Client: How does a binder grip a site where exposed nonpolar side chains lie among polar groups and bare backbone? My target is an SH3b domain-containing protein from the Bacillus cereus group, possibly just one domain of it, and my binder is a nanobody.

Target: MLKRKMSVFVLSFLTLAATFFPSGHAAFADGPGYYTVMSNGEYVNMRSGPSTRYGIMLAYKPGSFLYVDCYKHGAYITGYYGTSNIWNHVYDPNLNTYGYISDTYMYTGSSSPVVPMCHSDR

Starting nanobody: EVQLVESGGGLVQPGGSLRLSCAASDYTFDFYLMGWYRQAPGKGREFVAAIDDDGDTSYADSVKGRFTISRDNSKNTVYLQMNSLRAEDTAVYYCAALDKYEVPDYYWGQGTQVTVSS

Folding the sequences together gives this model.
């Protein structure tokens, strides 16, 4: 399945998605915020890093909302939305816990990153 | 239903050690994601450590190098070895279990108090 926000993102290409805004503090079309975990019913792992080589910290059922602040590249995963090496850095406010979830299990409306790349200290 | 019983909490001086245990009542313990979480006074609950069914571990940054999670599937028990304890480790420690493939949600223990005070 394609994760694009079809009509809204296509229409919103007008200014926000068309350019990197070099003179200002550029805003991504979607940006950091809450996004939905998606799967075929299985729990989706939150890992301590952007690969299956990292231990599982927590797991989430589909429909869970997690705060996404940034992304990293990591292992290629084939998941609900296809294949990607994009991993979202997520926050669970109920357990005060940060971790990584493959973008292939998150509904963001785009197969491209919708949040900035993480700083190296993450 | 899975029942989880924590033990091993207590009062300890800074720099000391404690070992927490969490015994599970379920025959399918071997397939669970097991974890330790803690809640300090006036704070939300936070992740401490987890161990999956393959034995792979993960830790919160604040405890890495000081705490070790392990499991003994023959005893249906998960452990948390806590070394070099600090005052900020004072909390109620909860064991949690998830069978990601069958149960709808996490099972939680009642918690055990750890107090680090001079």
């Amino acid at each position: 399945m394609l994760k694009r926000k079809m009509s809204v993102f296509v229409l919103s290409f007008l200014t926000l998605a068309a350019t990197f805004f070099p003179s200002g503090h550029a805003a991504f079309a979607d940006g950091p915020g809450y996004y939905t975990v998606m799967s075929n019913g299985e729990y989706v792992n939150m890992r301590s890093g952007p690969s299956t080589r990292y231990g599982i910290m927590l797991a989430y059922k589909p429909g869970s909302f997690l705060y996404v602040d940034c992304y990293k590249h990591g292992a290629y995963i084939t998941g609900y939305y296809g294949t990607s090496n994009i991993w979202n850095h997520v926050y669970d406010p109920n357990l005060n816990t940060y971790g990584y979830i493959s973008d292939t299990y998150m509904y963001t409306g785009s197969s491209s990153p919708v949040v900035p790349m993480c700083h190296s200290d993450r | 239903e899975v029942q989880l019983v924590e033990s091993g909490g207590g009062l300890v001086q800074p720099g000391g050690s404690l070992r927490l245990s969490c015994a599970a009542s379920d025959y399918t313990f071997d397939f669970y994601l097991m974890g330790w979480y803690r809640q300090a006074p006036g704070k939300g609950r936070e992740f401490v450590a987890a161990i999956d069914d393959d034995g792979d571990t993960s830790y919160a940054d604040s405890v890495k190098g000081r705490f070790t999670i392990s499991r003994d599937n023959s005893k249906n028990t998960v452990y948390l070895q806590m070394n070099s304890l600090r005052a900020e480790d004072t909390a109620v420690y909860y064991c949690a279990a998830l069978d990601k493939y069958e149960v709808p949600d996490y099972y939680w223990g009642q918690g055990t108090q750890v107090t680090v005070s001079s």

Consultant: It has to cover the greasy patches while replacing the hydrogen bonds that polar groups lose when water leaves. Every structure and binding effect here is a model's prediction, and none is an experimental finding. Numbering runs sequentially along each chain, with no antibody scheme.

At the start, the binder's Leu33, Tyr37, Arg45, Phe47, Ala50 and Ser58 lie against the target's Gly55 to Leu58, Leu95 and Thr97. Its CDR3 loop reaches target Tyr43, Asn45 and Ala59. Mutations are always in the binder, and each candidate is compared with the baseline, the best design so far.

Client: True or false: Leu33Ile/Leu98Thr/Val103Ile is predicted to bind less tightly than the starting design.

Consultant: True, less tightly. In CDR1, Ile33 keeps leucine's contacts with target Ile56 and Leu58 and adds Met57. In CDR3, the shorter, polar Thr98 gives up packing on target Tyr43, which position 103 only grazes before and after. Framework contacts with target Leu58 and Leu95 also go. Lost nonpolar packing may outweigh the hydrogen bonds gained elsewhere, but no single mutation can be blamed.

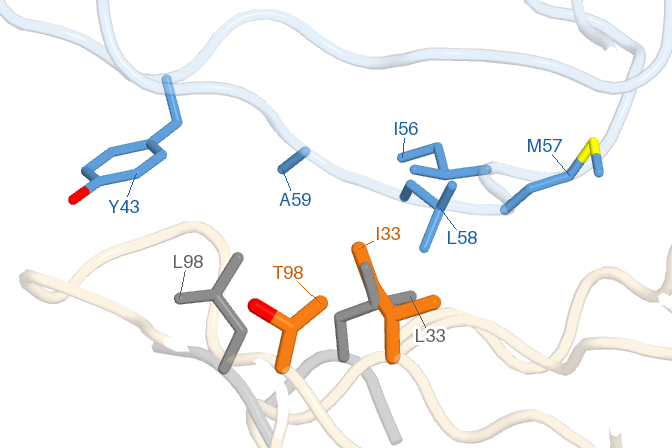
Leu33Ile and Leu98Thr near target Tyr43 and Ile56 to Ala59, with old side chains gray, new ones orange and target residues blue. Throughout, dashed lines are the polar contacts of just the one model drawn; the description keeps to bonds found in a majority of the models.

Client: In which direction does Ala50Pro/Ser58Thr/Asp105Phe push predicted binding?

Consultant: Sharply downward, with no reliable pose. In the baseline, CDR2's Ala50 and Ser58 touch target Met57, Ser58 hydrogen-bonds to the target's Ile56 backbone, and the backbone of CDR3's Asp105 bonds to target Tyr43. Proline could distort the strand, and phenylalanine replaces a charge with bulk, but their effects can't be separated.

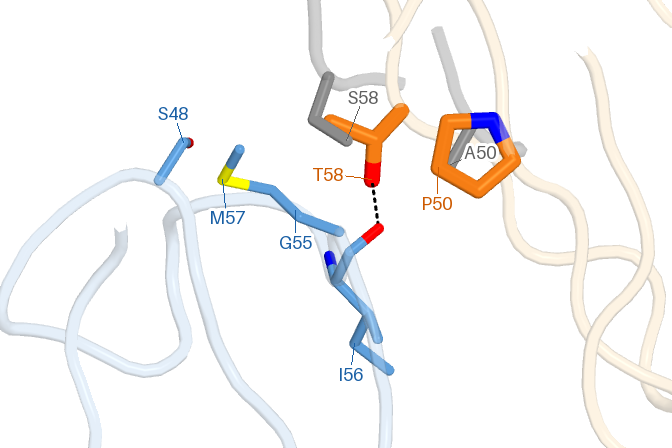
Ser58Thr and Ala50Pro beside target Ser48, Gly55, Ile56 and Met57.

Client: Up, down or flat: predicted binding after Pro104Thr?

Consultant: Down. The backbone hydrogen bonds from binder positions 104 and 105 to target Tyr43 both disappear, despite some new packing nearby. Proline's rigidity may hold this version of CDR3 in a shape that presents those groups.

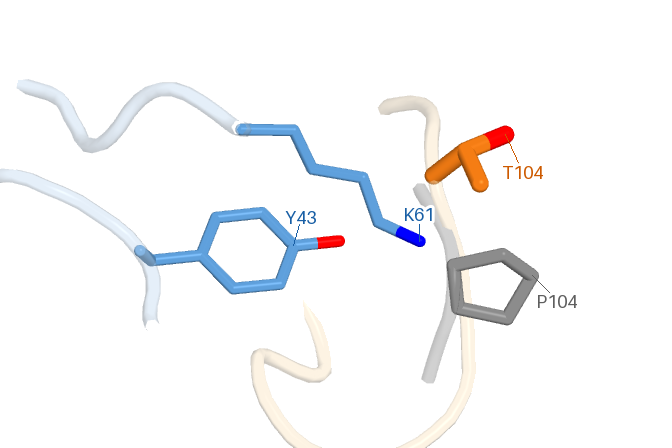
Pro104Thr with target Tyr43 and Lys61.

Client: I'm curious whether Leu33Arg leaves the target bound more firmly in the model.

Consultant: No, far less firmly, and the complex can't be placed with confidence. Binder Leu33 rests on target Ile56 and Leu58. Arginine would bring a long, charged side chain onto that hydrocarbon surface, probably shedding water with nothing to compensate.

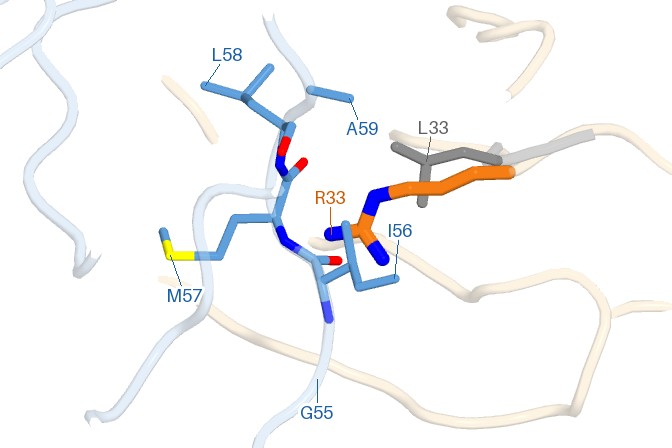
Leu33Arg laid onto the earlier design's pose, by target Gly55 to Ala59.

Client: Does Asp52Gly disrupt the predicted association?

Consultant: Yes, it weakens it. Asp52 in CDR2 only brushes target Ile56, and glycine makes no steady contact. Farther off, binder Arg45 leaves target Leu95 and binder Asp105 loses its bond to Tyr43. So slight a local contact explains little, though glycine may loosen the loop.

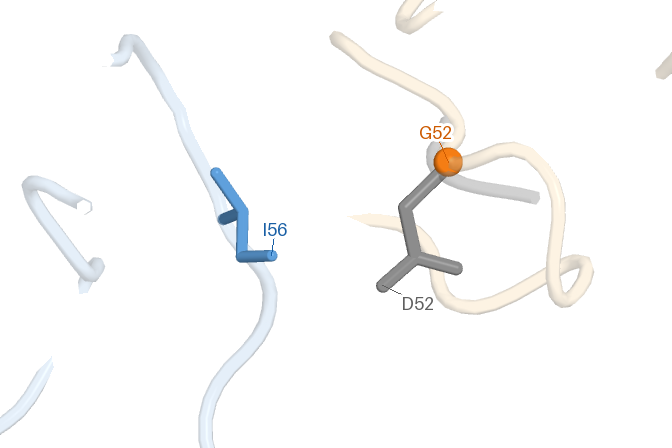
Asp52Gly next to target Ile56.

Client: True or false: Leu33Asn/Asp52Gly/Leu98Ile is expected to bind less tightly than the baseline.

Consultant: True, by a wide margin, and no dependable pose emerges. Asp52Gly is already unfavorable alone. Now a polar amide also replaces the leucine on target Ile56 and Leu58, and the side chain on target Tyr43 changes shape. The result fits a need for nonpolar character at binder position 33 without isolating it.

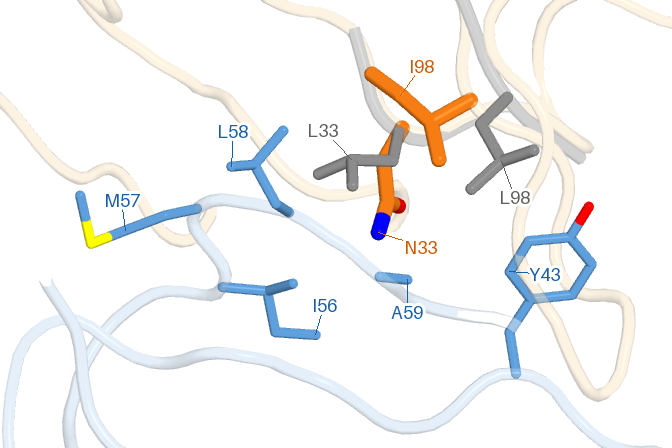
Leu33Asn and Leu98Ile laid onto the earlier design's pose, with target Tyr43 and Ile56 to Ala59.

Client: Which way does Ser58Asn/Leu98Ile/Tyr106Met move computed binding?

Consultant: Steeply downward, leaving the pose uncertain. Binder Ser58 and Tyr106 normally hydrogen-bond to the target backbone at Ile56 and Ala59, while Leu98 lies on Tyr43. Methionine lacks tyrosine's hydroxyl, and asparagine is bulkier than serine, so two polar anchors may be disturbed at once.

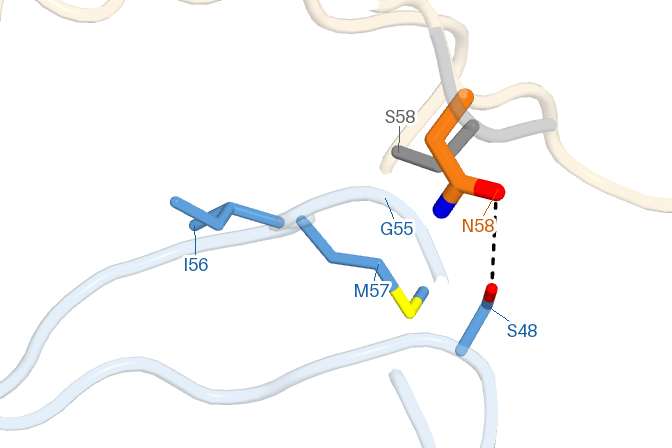
Ser58Asn among target Ser48, Gly55, Ile56 and Met57.

Client: Up, down or flat for Asp105Lys in the predictions?

Consultant: Far down, with no trustworthy pose. Binder Asp105 bonds to target Tyr43 through its backbone, which lysine could also do. But target Lys61 is nearby, so reversing the charge plausibly introduces repulsion.

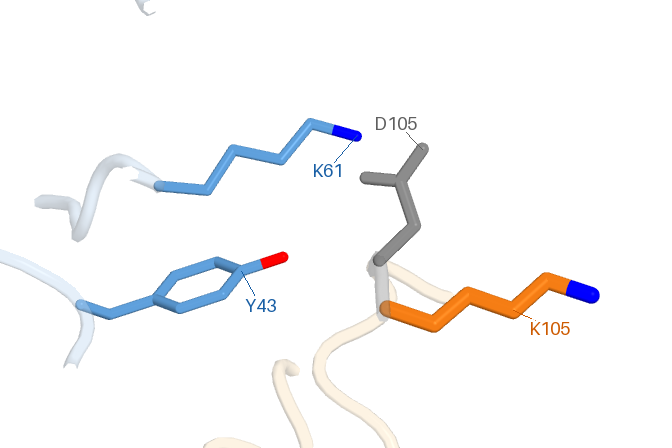
Asp105Lys near target Tyr43 and Lys61.

Client: Would Lys100Trp be expected to hold the target more firmly?

Consultant: No, much less firmly, and the model settles on no clear arrangement. In CDR3, Lys100 lays its slender chain against target Tyr43 and Ala59 and hydrogen-bonds to Asn45. A broad, rigid indole probably can't fit the same way.

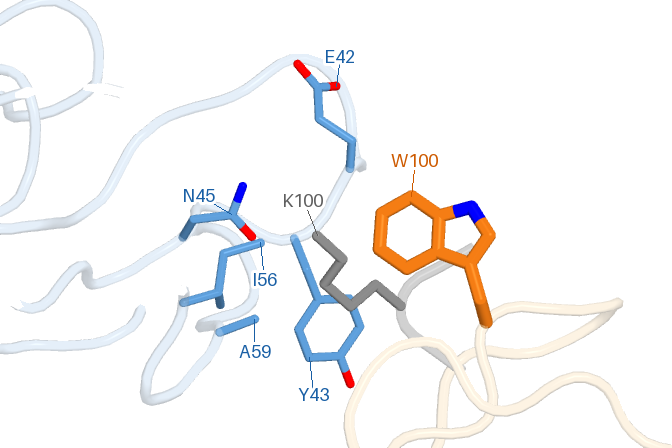
Lys100Trp laid onto the earlier design's pose, near target Glu42, Tyr43, Asn45, Ile56 and Ala59.

Client: Does Asp105Thr disrupt the modelled association?

Consultant: Yes, severely, again without a credible pose. Threonine is neutral, so repulsion from target Lys61 can't be the whole story at this position. Aspartate itself seems to matter, whether through its negative charge or by shaping the backbone that meets target Tyr43.

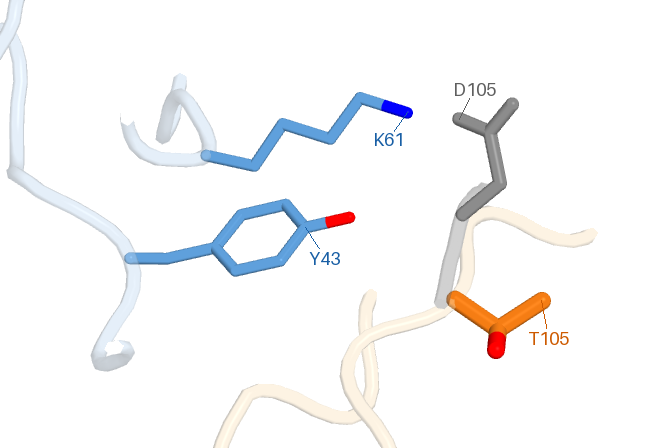
Asp105Thr near target Tyr43 and Lys61.

Client: True or false: Thr57Pro/Val103Leu/Pro104Thr is predicted to bind less tightly than the baseline.

Consultant: False; it binds more tightly in the model and becomes the baseline. Pro57 in CDR2 only skims target Gly55, as threonine does. Leu103 lightly touches target Gly41 as well as Tyr43, and Thr104 keeps the backbone bond to Tyr43. Binder Asp105 gains a salt bridge with target Lys61, and binder Asp52 a bond to the Ile56 backbone, while binder Ser58 shifts its bond to Gly55. Those new pairings may explain the gain. Pro104Thr is unfavorable alone, so context matters and the credit goes to the set.

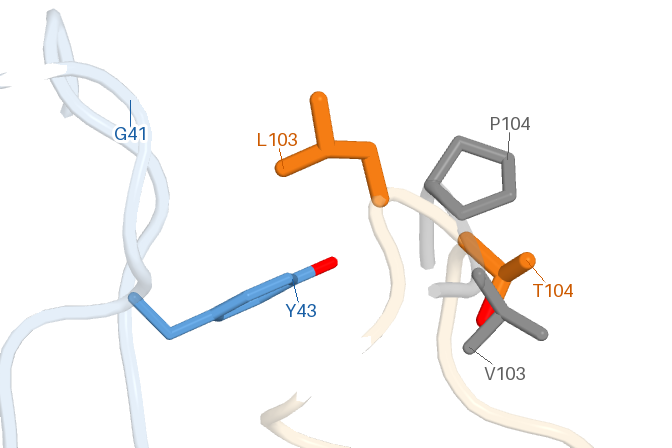
Pro104Thr and Val103Leu beside target Gly41 and Tyr43.

Client: In which direction does Leu103Ile push predicted binding?

Consultant: Downward. Leucine just reaches target Gly41 and Tyr43, whereas isoleucine grazes only Tyr43. Branching closer to the backbone may shorten its reach or alter the loop, though the contact change is small.

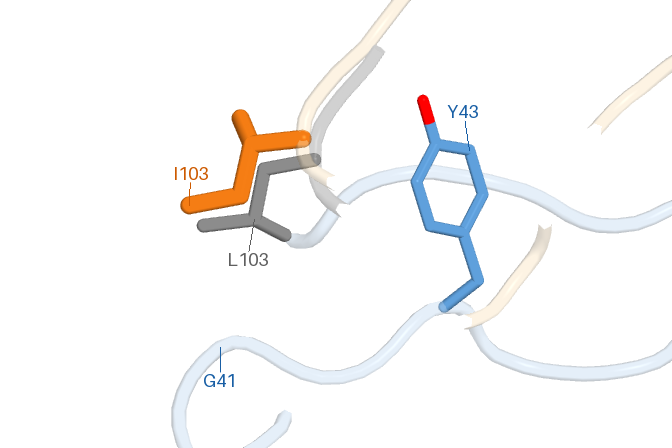
Leu103Ile with target Gly41 and Tyr43.

Client: Up, down or flat: computed binding after Asp52Ala/Leu98Phe/Leu103Phe?

Consultant: Down, a long way. The rings actually add packing, Phe98 on target Ala59 as well as Tyr43, and Phe103 on Gly41 and Tyr43. Ala52, however, loses aspartate's bond to the target's Ile56 backbone and most of its contact there. That loss or strain from the rings could be responsible. More contact is no guarantee of a better fit.

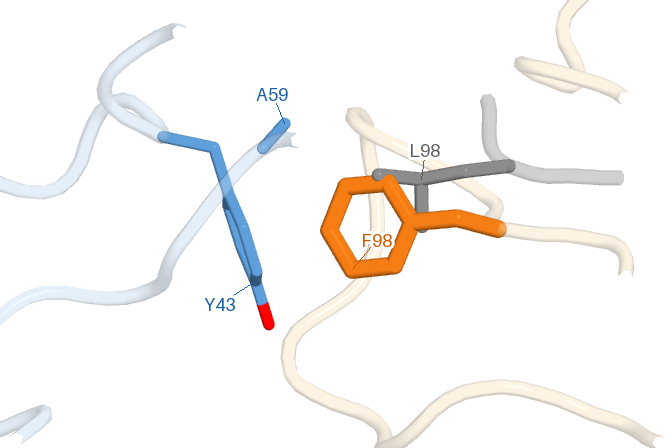
Leu98Phe against target Tyr43 and Ala59.

Client: I wonder whether Leu98Val/Lys100Val/Thr104Ile gives a firmer predicted hold.

Consultant: No, a much weaker one. Val98 hardly reaches target Tyr43, Val100 trades lysine's contact with Ala59 for one with Tyr43, and Ile104 retains the backbone bond. Binder Asp52 also loses its bond to target Ile56. Shorter side chains at 98 and 100 may cover this patch poorly, but the contributions are entangled.

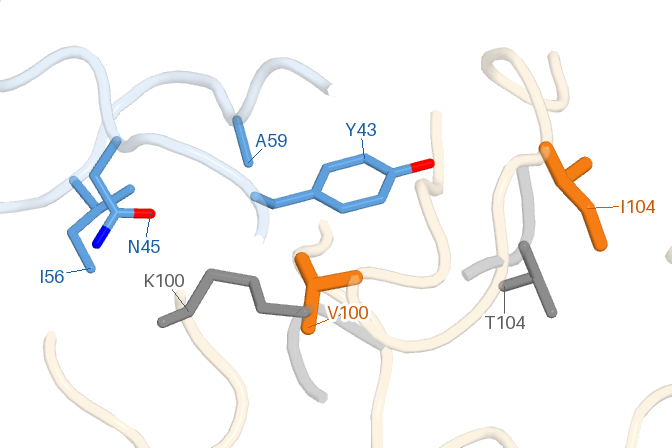
Lys100Val and Thr104Ile near target Tyr43, Asn45, Ile56 and Ala59.

Client: Does Phe29Ser disrupt the predicted association?

Consultant: No, it strongly promotes it, and this becomes the baseline. Neither residue at this CDR1 position steadily touches the target. Yet binder Tyr32 now packs on target Tyr43 and Ala59 and hydrogen-bonds to Asn45, the role Lys100 has in the starting design. Lys100 is now out of contact, Leu103 lies snugly on the target, and Asp52 lets go of target Ile56. I infer that removing the bulky ring lets CDR1 and CDR3 rearrange.

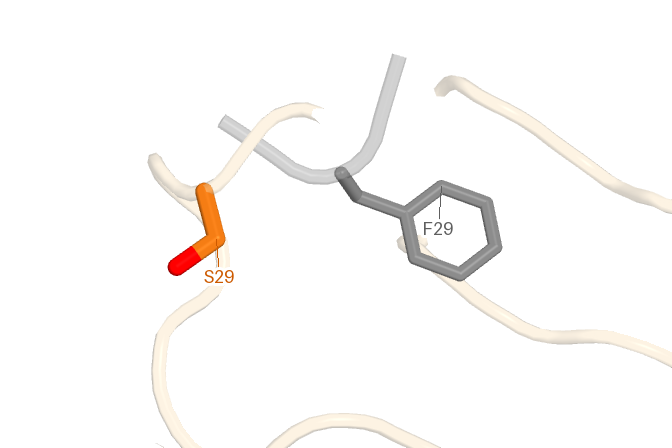
Phe29Ser, with the old binder laid onto the new pose and no target residue close enough to draw.

Client: True or false: Leu103Trp is expected to bind less tightly than this baseline.

Consultant: True, less tightly. Both side chains pack on target Gly41, Glu42, Tyr43, Lys61 and Pro62, so the contacts don't explain the drop. Leucine may already fill the space comfortably.

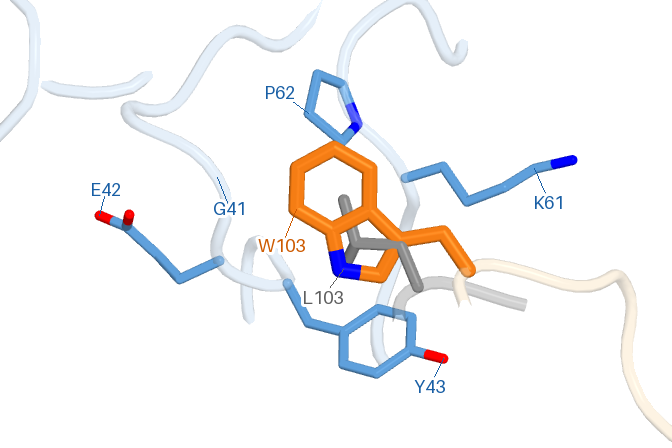
Leu103Trp among target Gly41, Glu42, Tyr43, Lys61 and Pro62.

Client: Which way does Tyr32Leu/Ser58Thr/Lys100Arg send modelled binding?

Consultant: Far downward. Leu32 loses tyrosine's packing on target Tyr43 and Ala59 and its bond to Asn45. The backbone bonds from binder Asp99 and Glu102 to Tyr43 vanish too. Thr58 preserves serine's interactions, and position 100 stays out of contact. Losing the ring and hydroxyl at 32 is the likeliest cause, though it isn't tested alone.

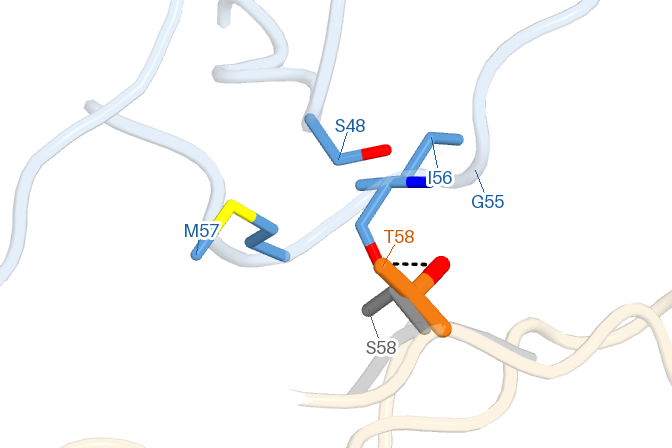
Ser58Thr beside target Ser48, Gly55, Ile56 and Met57.

Client: Up, down or flat: predicted binding after Glu102Ala?

Consultant: Flat, so the baseline stays. This CDR3 residue bonds to target Tyr43 through its backbone, and alanine does likewise, which suggests the acidic side chain is dispensable. A new bond from binder Tyr37 to the target's Met57 backbone brings no clear benefit.

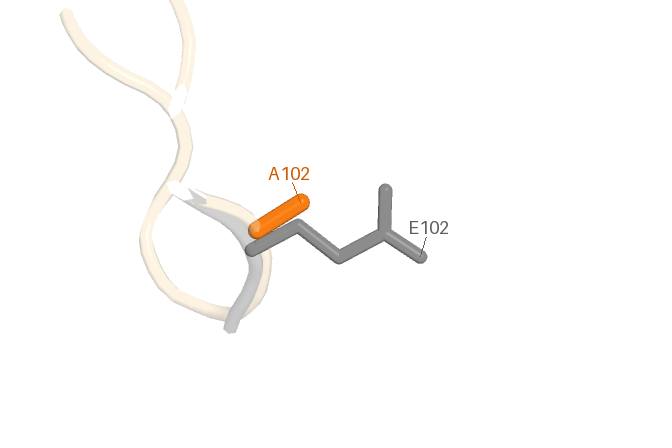
Glu102Ala, with no target residue close enough to draw.

Client: I'm curious whether Ser58Ala/Leu98Ile/Glu102Ser binds more firmly in the model.

Consultant: No, about as firmly, and it isn't carried forward. Ala58 loses the bond to the target's Ile56 backbone but still packs on Gly55 and Met57. Ile98 keeps target Tyr43 while losing Ala59, and Ser102 keeps the backbone bond. In this setting, the serine hydroxyl at 58 appears optional.

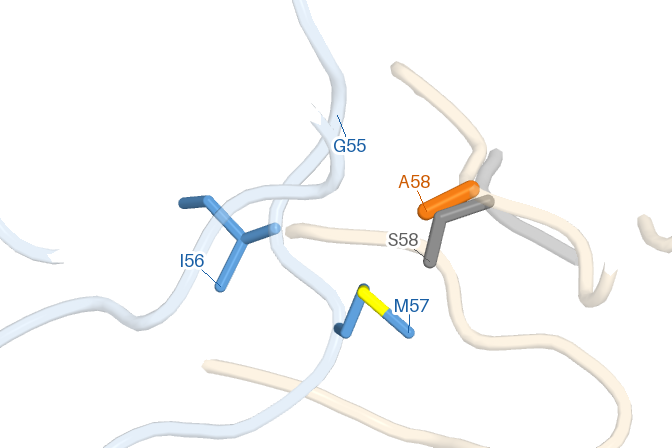
Ser58Ala beside target Gly55, Ile56 and Met57.

Client: Which design comes out best overall?

Consultant: The one carrying Phe29Ser/Thr57Pro/Val103Leu/Pro104Thr. It has a confidently modelled interface and is predicted to bind far better than the start.

Final nanobody: EVQLVESGGGLVQPGGSLRLSCAASDYTSDFYLMGWYRQAPGKGREFVAAIDDDGDPSYADSVKGRFTISRDNSKNTVYLQMNSLRAEDTAVYYCAALDKYELTDYYWGQGTQVTVSS

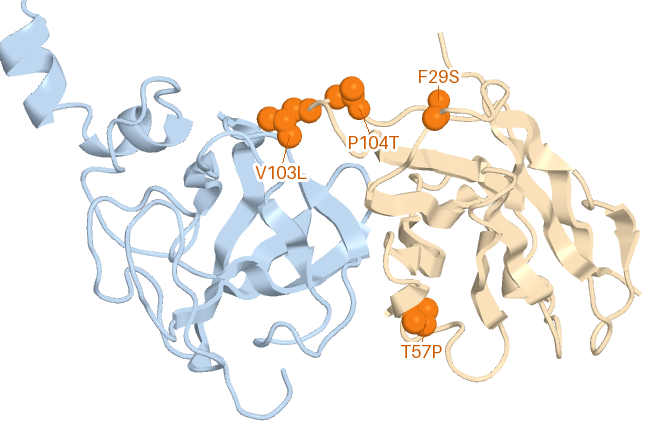
The whole final complex, with the target pale blue, the binder pale orange and side chains that differ from the start as orange spheres.

Client: What does this target want from a binder?

Consultant: The predictions favor nonpolar cover for the target's Ile56, Met57, Leu58 and Leu95. Binder Leu33 and Ala50 supply it, along with framework Tyr37, Arg45, Phe47 and Trp108, although those framework positions are never varied. Position 58 tolerates small serine or alanine.

Around target Tyr43, they favor a tyrosine at binder position 32, whose ring packs while its hydroxyl can reach Asn45, apparently enabled by a small serine at 29. CDR3 adds leucine or isoleucine at 98, leucine at 103, and backbone hydrogen bonds from 99, 102 and 104, with latitude for the side chain at 102. Binder Asp105 pairs with target Lys61, and Tyr106 bonds to the target's Ala59 backbone.

They disfavor charge, and probably polarity, at binder position 33, as well as glycine at 52, tryptophan at 100, isoleucine or tryptophan at 103, and replacing the aspartate at 105. Several of these preferences come from earlier baselines, and a mutation's predicted effect can change with the loops around it.